Researcher: What surface does the binder cover on this target, a DUF4276 family protein from Burkholderiales?

The target sequence is MTGHLVFLLEEPSAKDFLEGILSGILPGGTTVHFLVFEGKQDLEKQLVRRIKGWLLPNSQFIVMRDQDSGECTVIKQRLQSLCTLAGRPETVVRIACRELEAFFTGDWQAVAQAFDKPNLAANDRKAKFRNPDVLGSPSQELRRAIPHYQKRDGARRITAYLVPDRNRSNSFRVLFQTLCGLSRA

The starting minibinder is MKKLTDLLFEVLKEVLSKKQYEASKKALYPYLHNEKASEEEKRDHIKLMIKLAIGDEEEAERIIKKYENQ

Here is the predicted structure of the unmutated complex.
């Protein structure tokens, strides 16, 4: 267990998501910090400097960004090499397949509860949502289902109802397992 | 390209401590052998790491922007 968890994030909705899922799984005495950047290029540009400039002892860094259209292994390996350059080879790097919203389209029961639209739970049975990590645009699917959907509001509302064991997004399950592992240290 | 990467790690072994070398190899070796990254991308990433290390922010940003549309 560390005294500090430091998340480096490419967008604010990732912070909203993490605040929701970290609630209740972190041990006492762990402080969480969020460094939120203005997109993937801003993250890559500042990553080394921000990690090197972090002075608090007993800090574990976690970098999280969306895959978008890139190759997951290439993105992860490039970010890991930059973290090593920054002096922190133990930094955890996690890639959300496609978009962060893939995590939400992996649990339509949670979406249905968050927006009080029980009919949306049937989406869990639809073929296109069987593997949300290969979905073309998870965010567009949410906007089709929920008029006026907003990314930050959606992340805050849906995350309160997510059930990890039923989530169809493998990238979500890997991330959740990682966060649970960090809380046990 | 085999000979070039071998030379790189030979030189790194000579100039880094054993601990630094093992950490650097562990971090960089998988990327340099990732078939989904082109040789040009690999060269540019090594340049980026060097530019970030010496504080050349303008050139580092130029390299990052080169790949913004991938």
């Amino acid at each position: 267990m560390t005294g500090h968890l430091v998340f480096l994030l490419e967008e604010p909705s990732a912070k909203d998501f993490l605040e929701g899922i970290l609630s209740g799984i972190l041990p006492g005495g762990t402080t969480v910090h969020f460094l939120v950047f203005e997109g993937k290029q801003d993250l890559e540009k500042q990553l080394v400097r921000r990690i090197k400039g972090w002075l608090l002892p007993n800090s574990q860094f976690i970098v999280m960004r969306d895959q978008d259209s890139g190759e997951c292994t290439v993105i992860k390996q490039r970010l890991q090499s930059l973290c090593t350059l920054a002096g922190r080879p133990e930094t955890v790097v996690r890639i959300a397949c496609r978009e962060l919203e893939a995590f939400f389209t992996g649990d339509w029961q949670a979406v249905a509860q968050a927006f009080d639209k029980p009919n949306l739970a049937a989406n869990d049975r639809k073929a296109k949502f069987r593997n949300p990590d290969v979905l073309g645009s998870p965010s567009q699917e949410l906007r089709r289902a929920i008029p006026h959907y907003q990314k930050r509001d959606g992340a805050r509302r849906i995350t309160a109802y997510l059930v990890p064991d039923r989530n169809r997004s493998n990238s979500f399950r890997v991330l959740f397992q990682t966060l649970c592992g960090l809380s046990r240290a | 390209m085999k000979k070039l990467t071998d030379l790189l790690f030979e030189v790194l072994k000579e100039v880094l401590s054993k601990k630094q070398y093992e950490a650097s190899k562990k971090a960089l070796y998988p990327y340099l052998h990732n078939e989904k990254a082109s040789e040009e991308e690999k060269r540019d990433h090594i340049k980026l790491m060097i530019k970030l290390a010496i504080g050349d922010e303008e050139e580092a940003e130029r390299i990052i922007k080169k790949y913004e549309n991938q």

Modeller: It mainly covers one target helix, running from Thr73 and Val74 past Gln77, Arg78 and Ser81 to Leu82, Thr84 and Leu85. Glu71 lies in the preceding loop, and a neighbouring helix contributes Glu44, Lys45 and Val48. All structures and binding outcomes here are computed, with no experimental measurements behind them. Each candidate is compared with the reference, the best design so far.

Researcher: What does Y31F do in the binder's second helix?

Modeller: It is predicted to impair binding. Tyr31 rests against the target's Gln77 and Arg78. Phenylalanine keeps both contacts and adds Val74, so the contacts don't explain the decline, though the missing hydroxyl may suit these polar neighbours.

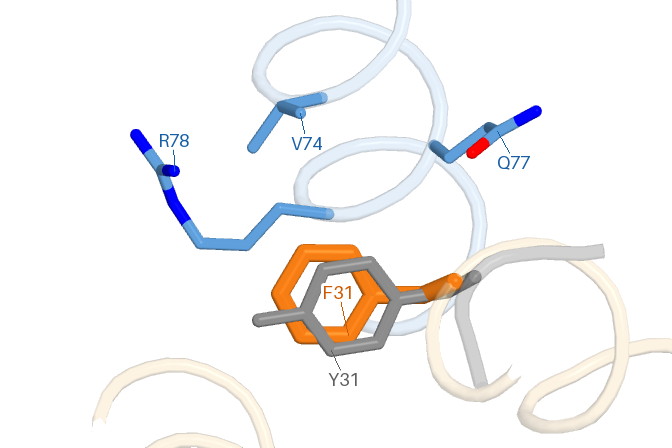
Y31F beside Val74, Gln77 and Arg78, with the old side chain gray, the new one orange and target residues blue. The close-ups each come from a single predicted structure, whose polar contacts are dashed; the discussion ignores those that don't recur across predictions.

Researcher: And A37K, in the loop after that helix?

Modeller: Predicted affinity decreases sharply. Ala37 touches the target's Val74, whereas the lysine candidate has no reliable placement. A long, charged side chain may fit poorly against that hydrophobic residue.

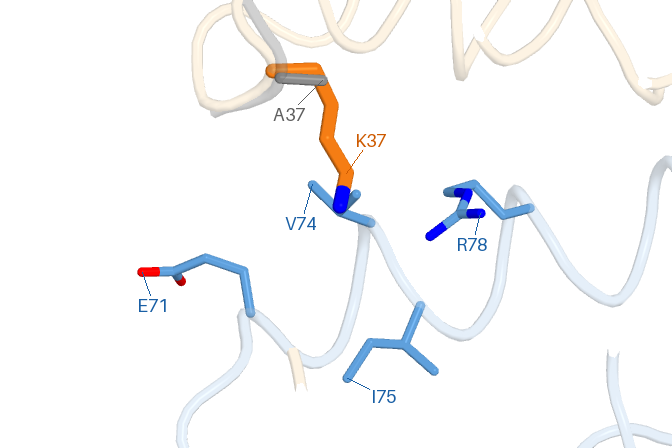
A37K overlaid on the reference pose, near Glu71, Val74, Ile75 and Arg78.

Researcher: What about A37W?

Modeller: That candidate is predicted to bind much worse, and its position on the target is uncertain. Tryptophan probably needs more room than alanine's methyl group has beside Val74.

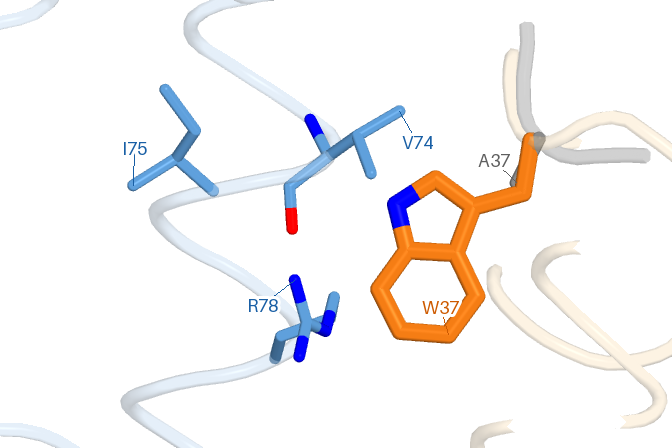
A37W overlaid on the reference pose, near Val74, Ile75 and Arg78.

Researcher: How does A37L fare?

Modeller: Predicted affinity is lower. Leucine still touches Val74, but the binder's Asn34 loses its hydrogen bond to the target's Thr73 and its packing against Gln77. The added bulk may displace the loop.

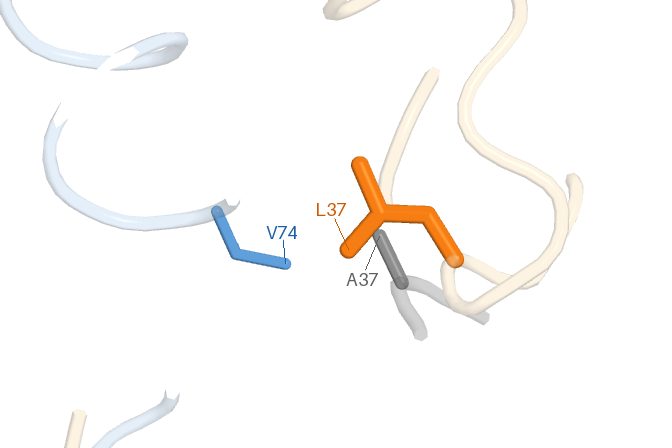
A37L with the target's Val74.

Researcher: What happens with M49H in the binder's third helix?

Modeller: It is predicted to impair binding severely. Met49 lies against the target's Ser81 and Leu85, and with histidine no dependable arrangement emerges. A polar ring may be a poor substitute for a flexible, nonpolar chain there.

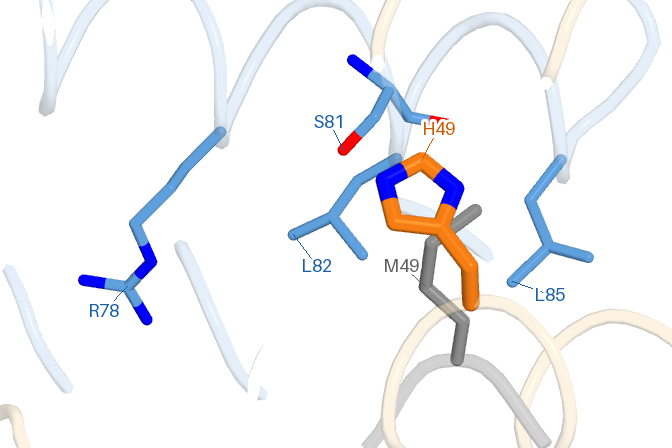
M49H overlaid on the reference pose, near Arg78, Ser81, Leu82 and Leu85.

Researcher: And N34Q, back in the loop?

Modeller: Predicted affinity is far lower. Asn34 hydrogen-bonds to the target's Thr73 and Gln77, while the glutamine candidate cannot be placed with confidence. The amide remains, but an extra carbon may carry it past its partners.

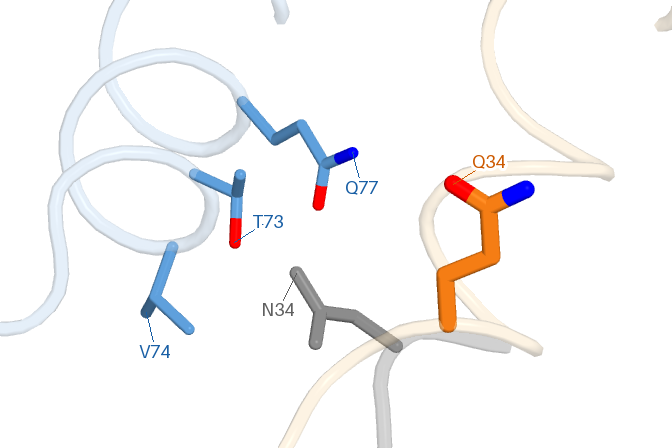
N34Q overlaid on the reference pose, near Thr73, Val74 and Gln77.

Researcher: What does N34T give?

Modeller: A large decrease in predicted affinity, again with uncertain placement. Threonine can hydrogen-bond, but it is shorter and branched. Both edits suggest that bridging Thr73 and Gln77 depends on asparagine's particular geometry.

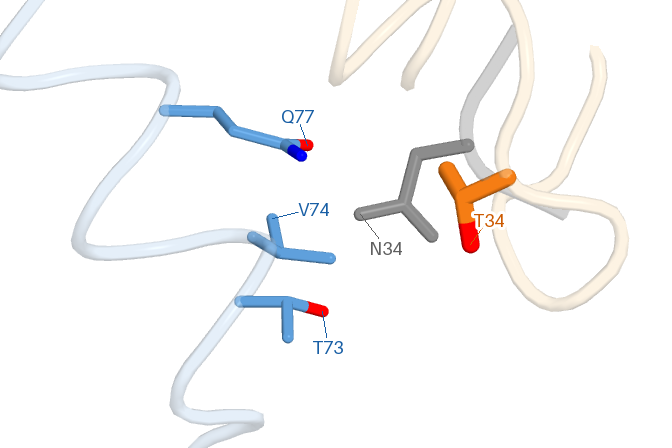
N34T overlaid on the reference pose, near Thr73, Val74 and Gln77.

Researcher: How about K36H in the same loop?

Modeller: It is predicted to bind far worse. Lys36 forms a salt bridge with the target's Glu71, and the histidine candidate has no trustworthy pose. Shorter and mostly uncharged, histidine probably cannot reproduce that pairing.

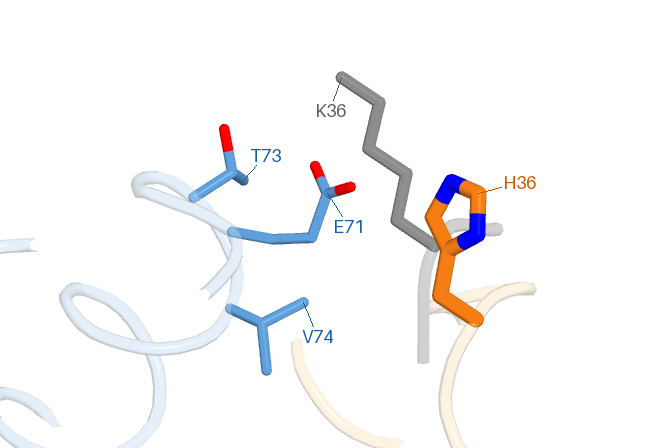
K36H with the target's Glu71, Thr73 and Val74.

Researcher: What comes of H45L in the third helix?

Modeller: Predicted affinity increases, and this becomes the reference. His45 hydrogen-bonds to the target's Arg78 and Ser81 and touches Leu82. Leucine keeps only packing against Arg78, but the binder's Tyr31 now reaches Val74 and its Leu52 reaches Leu85. Nonpolar packing along the arginine's carbon chain may be worth more than those hydrogen bonds.

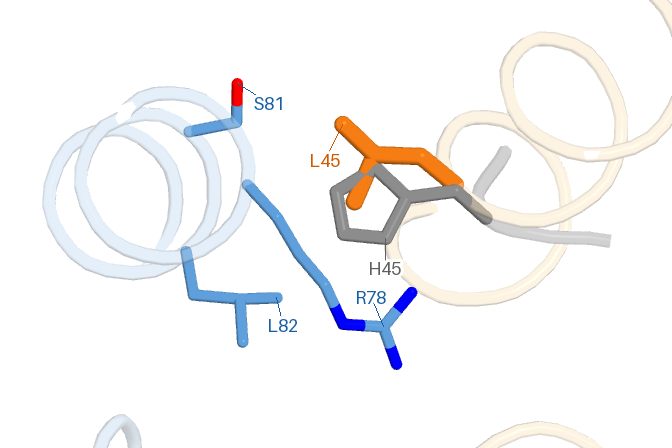
H45L with the target's Arg78, Ser81 and Leu82.

Researcher: With Leu45 in place, what does S24T do in the second helix?

Modeller: It is predicted to impair binding greatly. Ser24 touches the target's Thr84, while threonine leaves the binder's placement unresolved. The contacts offer no explanation, although branching next to the backbone can be awkward in a helix.

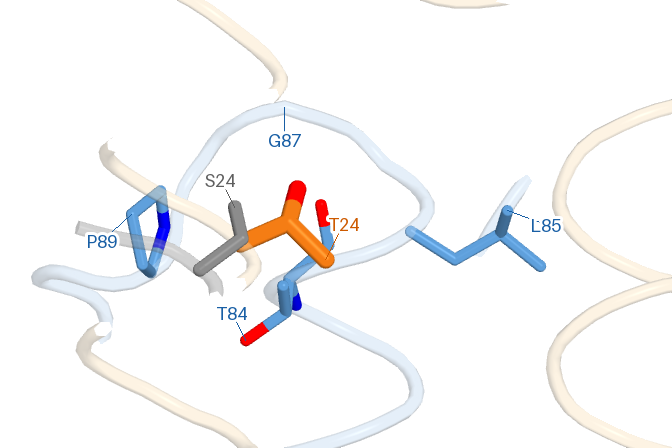
S24T overlaid on the reference pose, near Thr84, Leu85, Gly87 and Pro89.

Researcher: And K36R in the loop?

Modeller: Predicted affinity is much lower, with no reliable pose to replace the one pairing Lys36 with Glu71. Arginine keeps the positive charge, so lysine's reach and compact tip probably matter too.

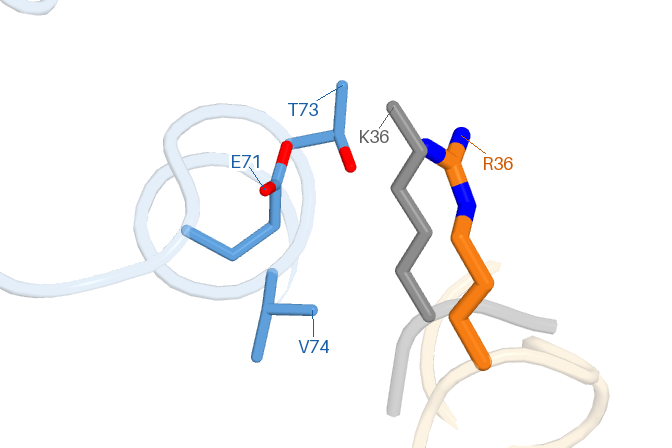
K36R overlaid on the reference pose, near Glu71, Thr73 and Val74.

Researcher: What about S24F?

Modeller: It is predicted to bind better, so the reference now carries H45L+S24F. Phenylalanine trades serine's contact with Thr84 for the target's Leu85, and the binder shifts. Its Leu12 also meets Leu85, its Ala27 backbone hydrogen-bonds to Ser81, and its Tyr31 hydrogen-bonds to Arg78. Binder residues Ala23, Tyr31 and Glu61 lose contact with Pro89, Val74 and Lys45, respectively. Better burial of hydrophobic Leu85 plausibly outweighs those losses.

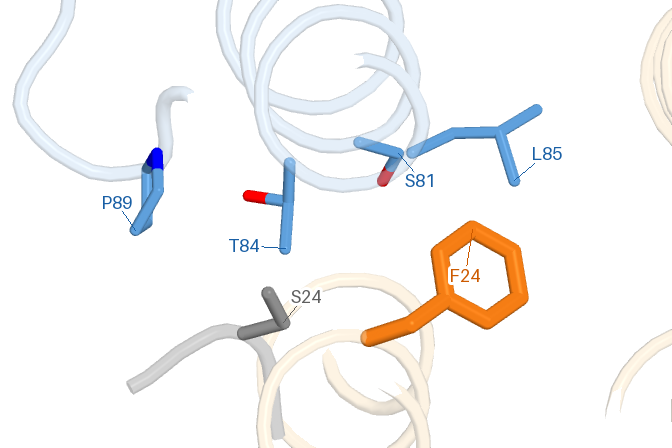
S24F with the target's Ser81, Thr84, Leu85 and Pro89.

Researcher: How does L45F compare?

Modeller: Predicted affinity is essentially unchanged, so leucine stays. In this reference, Leu45 touches the target's Arg78 and Leu82. Phenylalanine adds Ser81, but the binder loses Met49's contact with Leu82 and Glu41's backbone hydrogen bond to Arg78. The gains and losses may cancel.

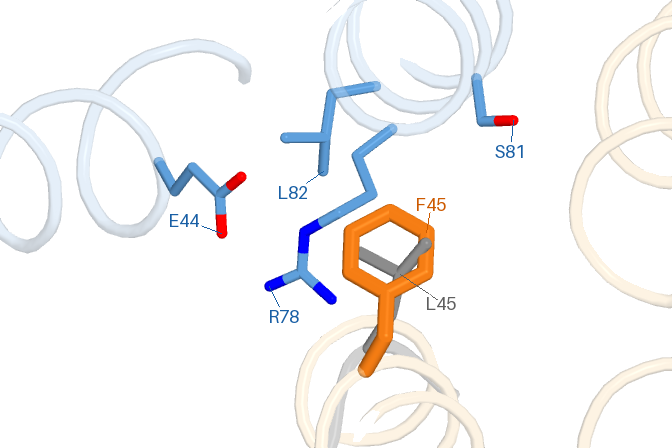
L45F with the target's Glu44, Arg78, Ser81 and Leu82.

Researcher: And L45N?

Modeller: Predicted affinity decreases. Asparagine keeps the contact with Arg78 but loses Leu82. The binder's Glu41 gains a salt bridge to Arg78, yet its backbone and Tyr31 both stop hydrogen-bonding to that arginine, and Lys36 loses its salt bridge with Glu71. As with histidine, a polar group seems less suitable here.

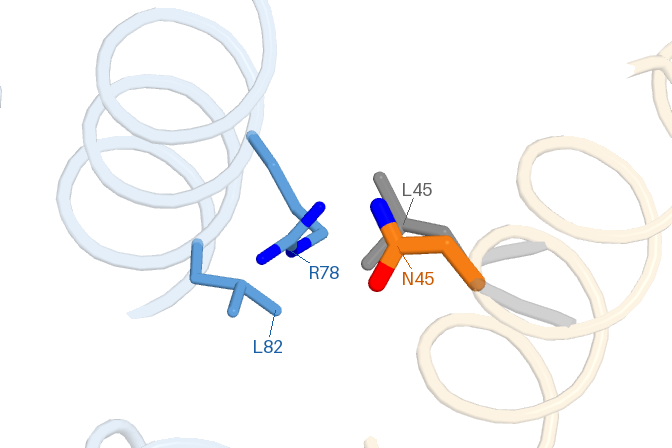
L45N with the target's Arg78 and Leu82.

Researcher: What does V15A do in the binder's first helix?

Modeller: It is predicted to bind much worse, with no dependable placement. Val15 makes no consistent contact with the target, so the interface doesn't explain this. Valine may support the binder's own fold.

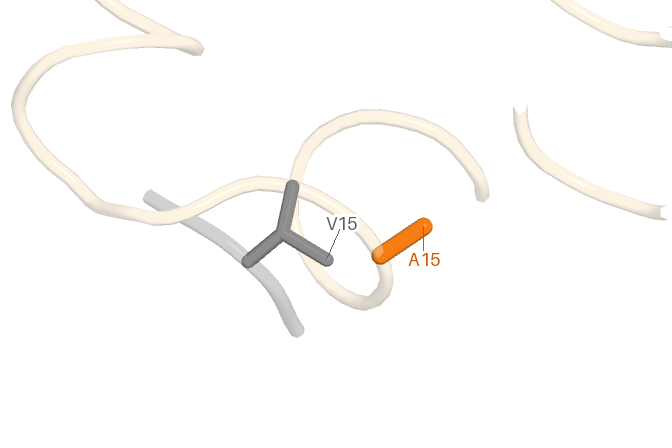
V15A overlaid on the reference pose, with no target residue close enough to draw.

Researcher: How does Y31R fare in the second helix?

Modeller: Predicted affinity decreases steeply, and the pose becomes uncertain. Tyr31 lies against Gln77 and Arg78 and now hydrogen-bonds to the latter. Arginine removes the aromatic ring and could repel the target's Arg78.

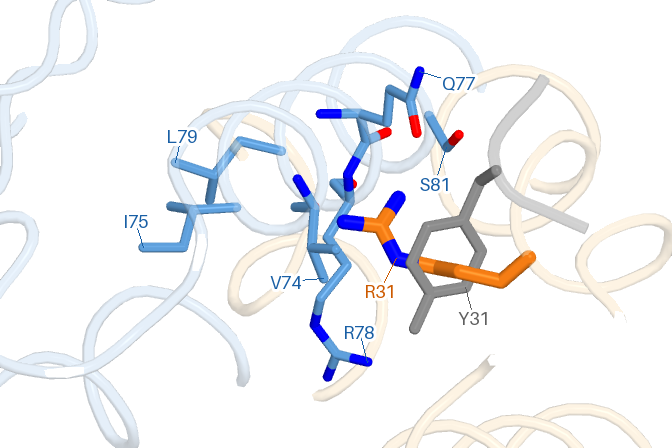
Y31R overlaid on the reference pose, near Val74, Ile75, Gln77, Arg78, Leu79 and Ser81.

Researcher: And A37M in the loop?

Modeller: It is predicted to impair binding markedly. Where alanine fits against Val74, methionine yields no convincing arrangement. Every replacement tried here is larger, which suggests that space is limited.

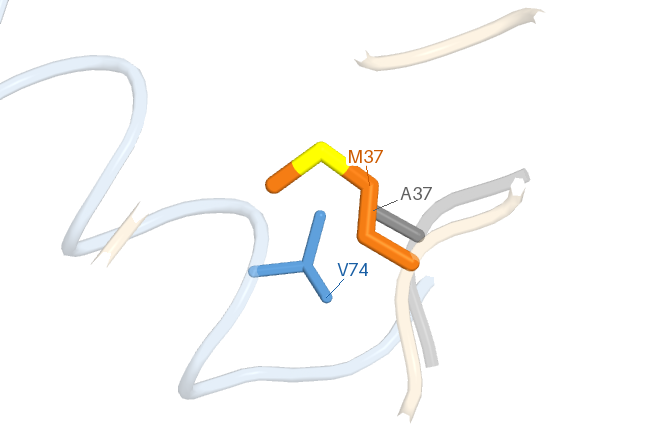
A37M with the target's Val74.

Researcher: Which design is best overall?

Modeller: The one carrying H45L+S24F, which is predicted to bind far better than the starting design and has a confidently modelled interface.

Its sequence is MKKLTDLLFEVLKEVLSKKQYEAFKKALYPYLHNEKASEEEKRDLIKLMIKLAIGDEEEAERIIKKYENQ

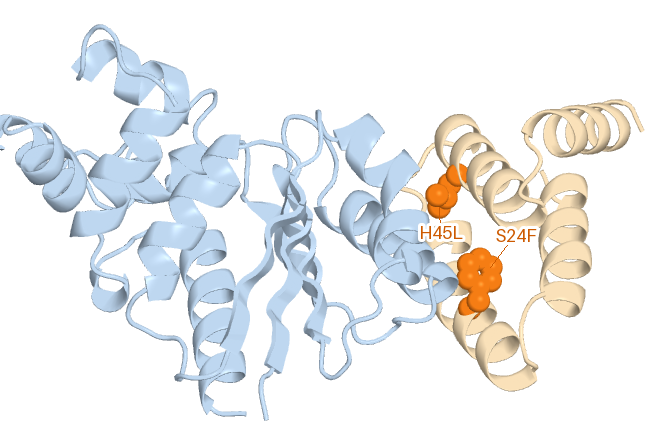
The final complex, with the target pale blue, the binder pale orange and the side chains changed by H45L+S24F as orange spheres.

Researcher: What does this target want from a binder?

Modeller: The predictions favor nonpolar packing toward one end of its helix and precise polar contacts at the other. The binder's Leu12, Phe24, Met49 and Leu52 gather around the target's Leu85. Binder position 45 suits leucine or phenylalanine against Arg78 and Leu82, and position 31 suits tyrosine, whose ring and hydroxyl can both engage Arg78. In the binder's loop, the predictions favor Asn34 bridging Thr73 and Gln77, Lys36 pairing with Glu71, and a small Ala37 beside Val74.

They argue against enlarging binder residue 37, putting polar side chains at 45 or 49, or placing arginine at 31. They also warn against seemingly mild edits such as Y31F, S24T, N34Q and K36R, and against shrinking Val15, even though it lies outside the interface.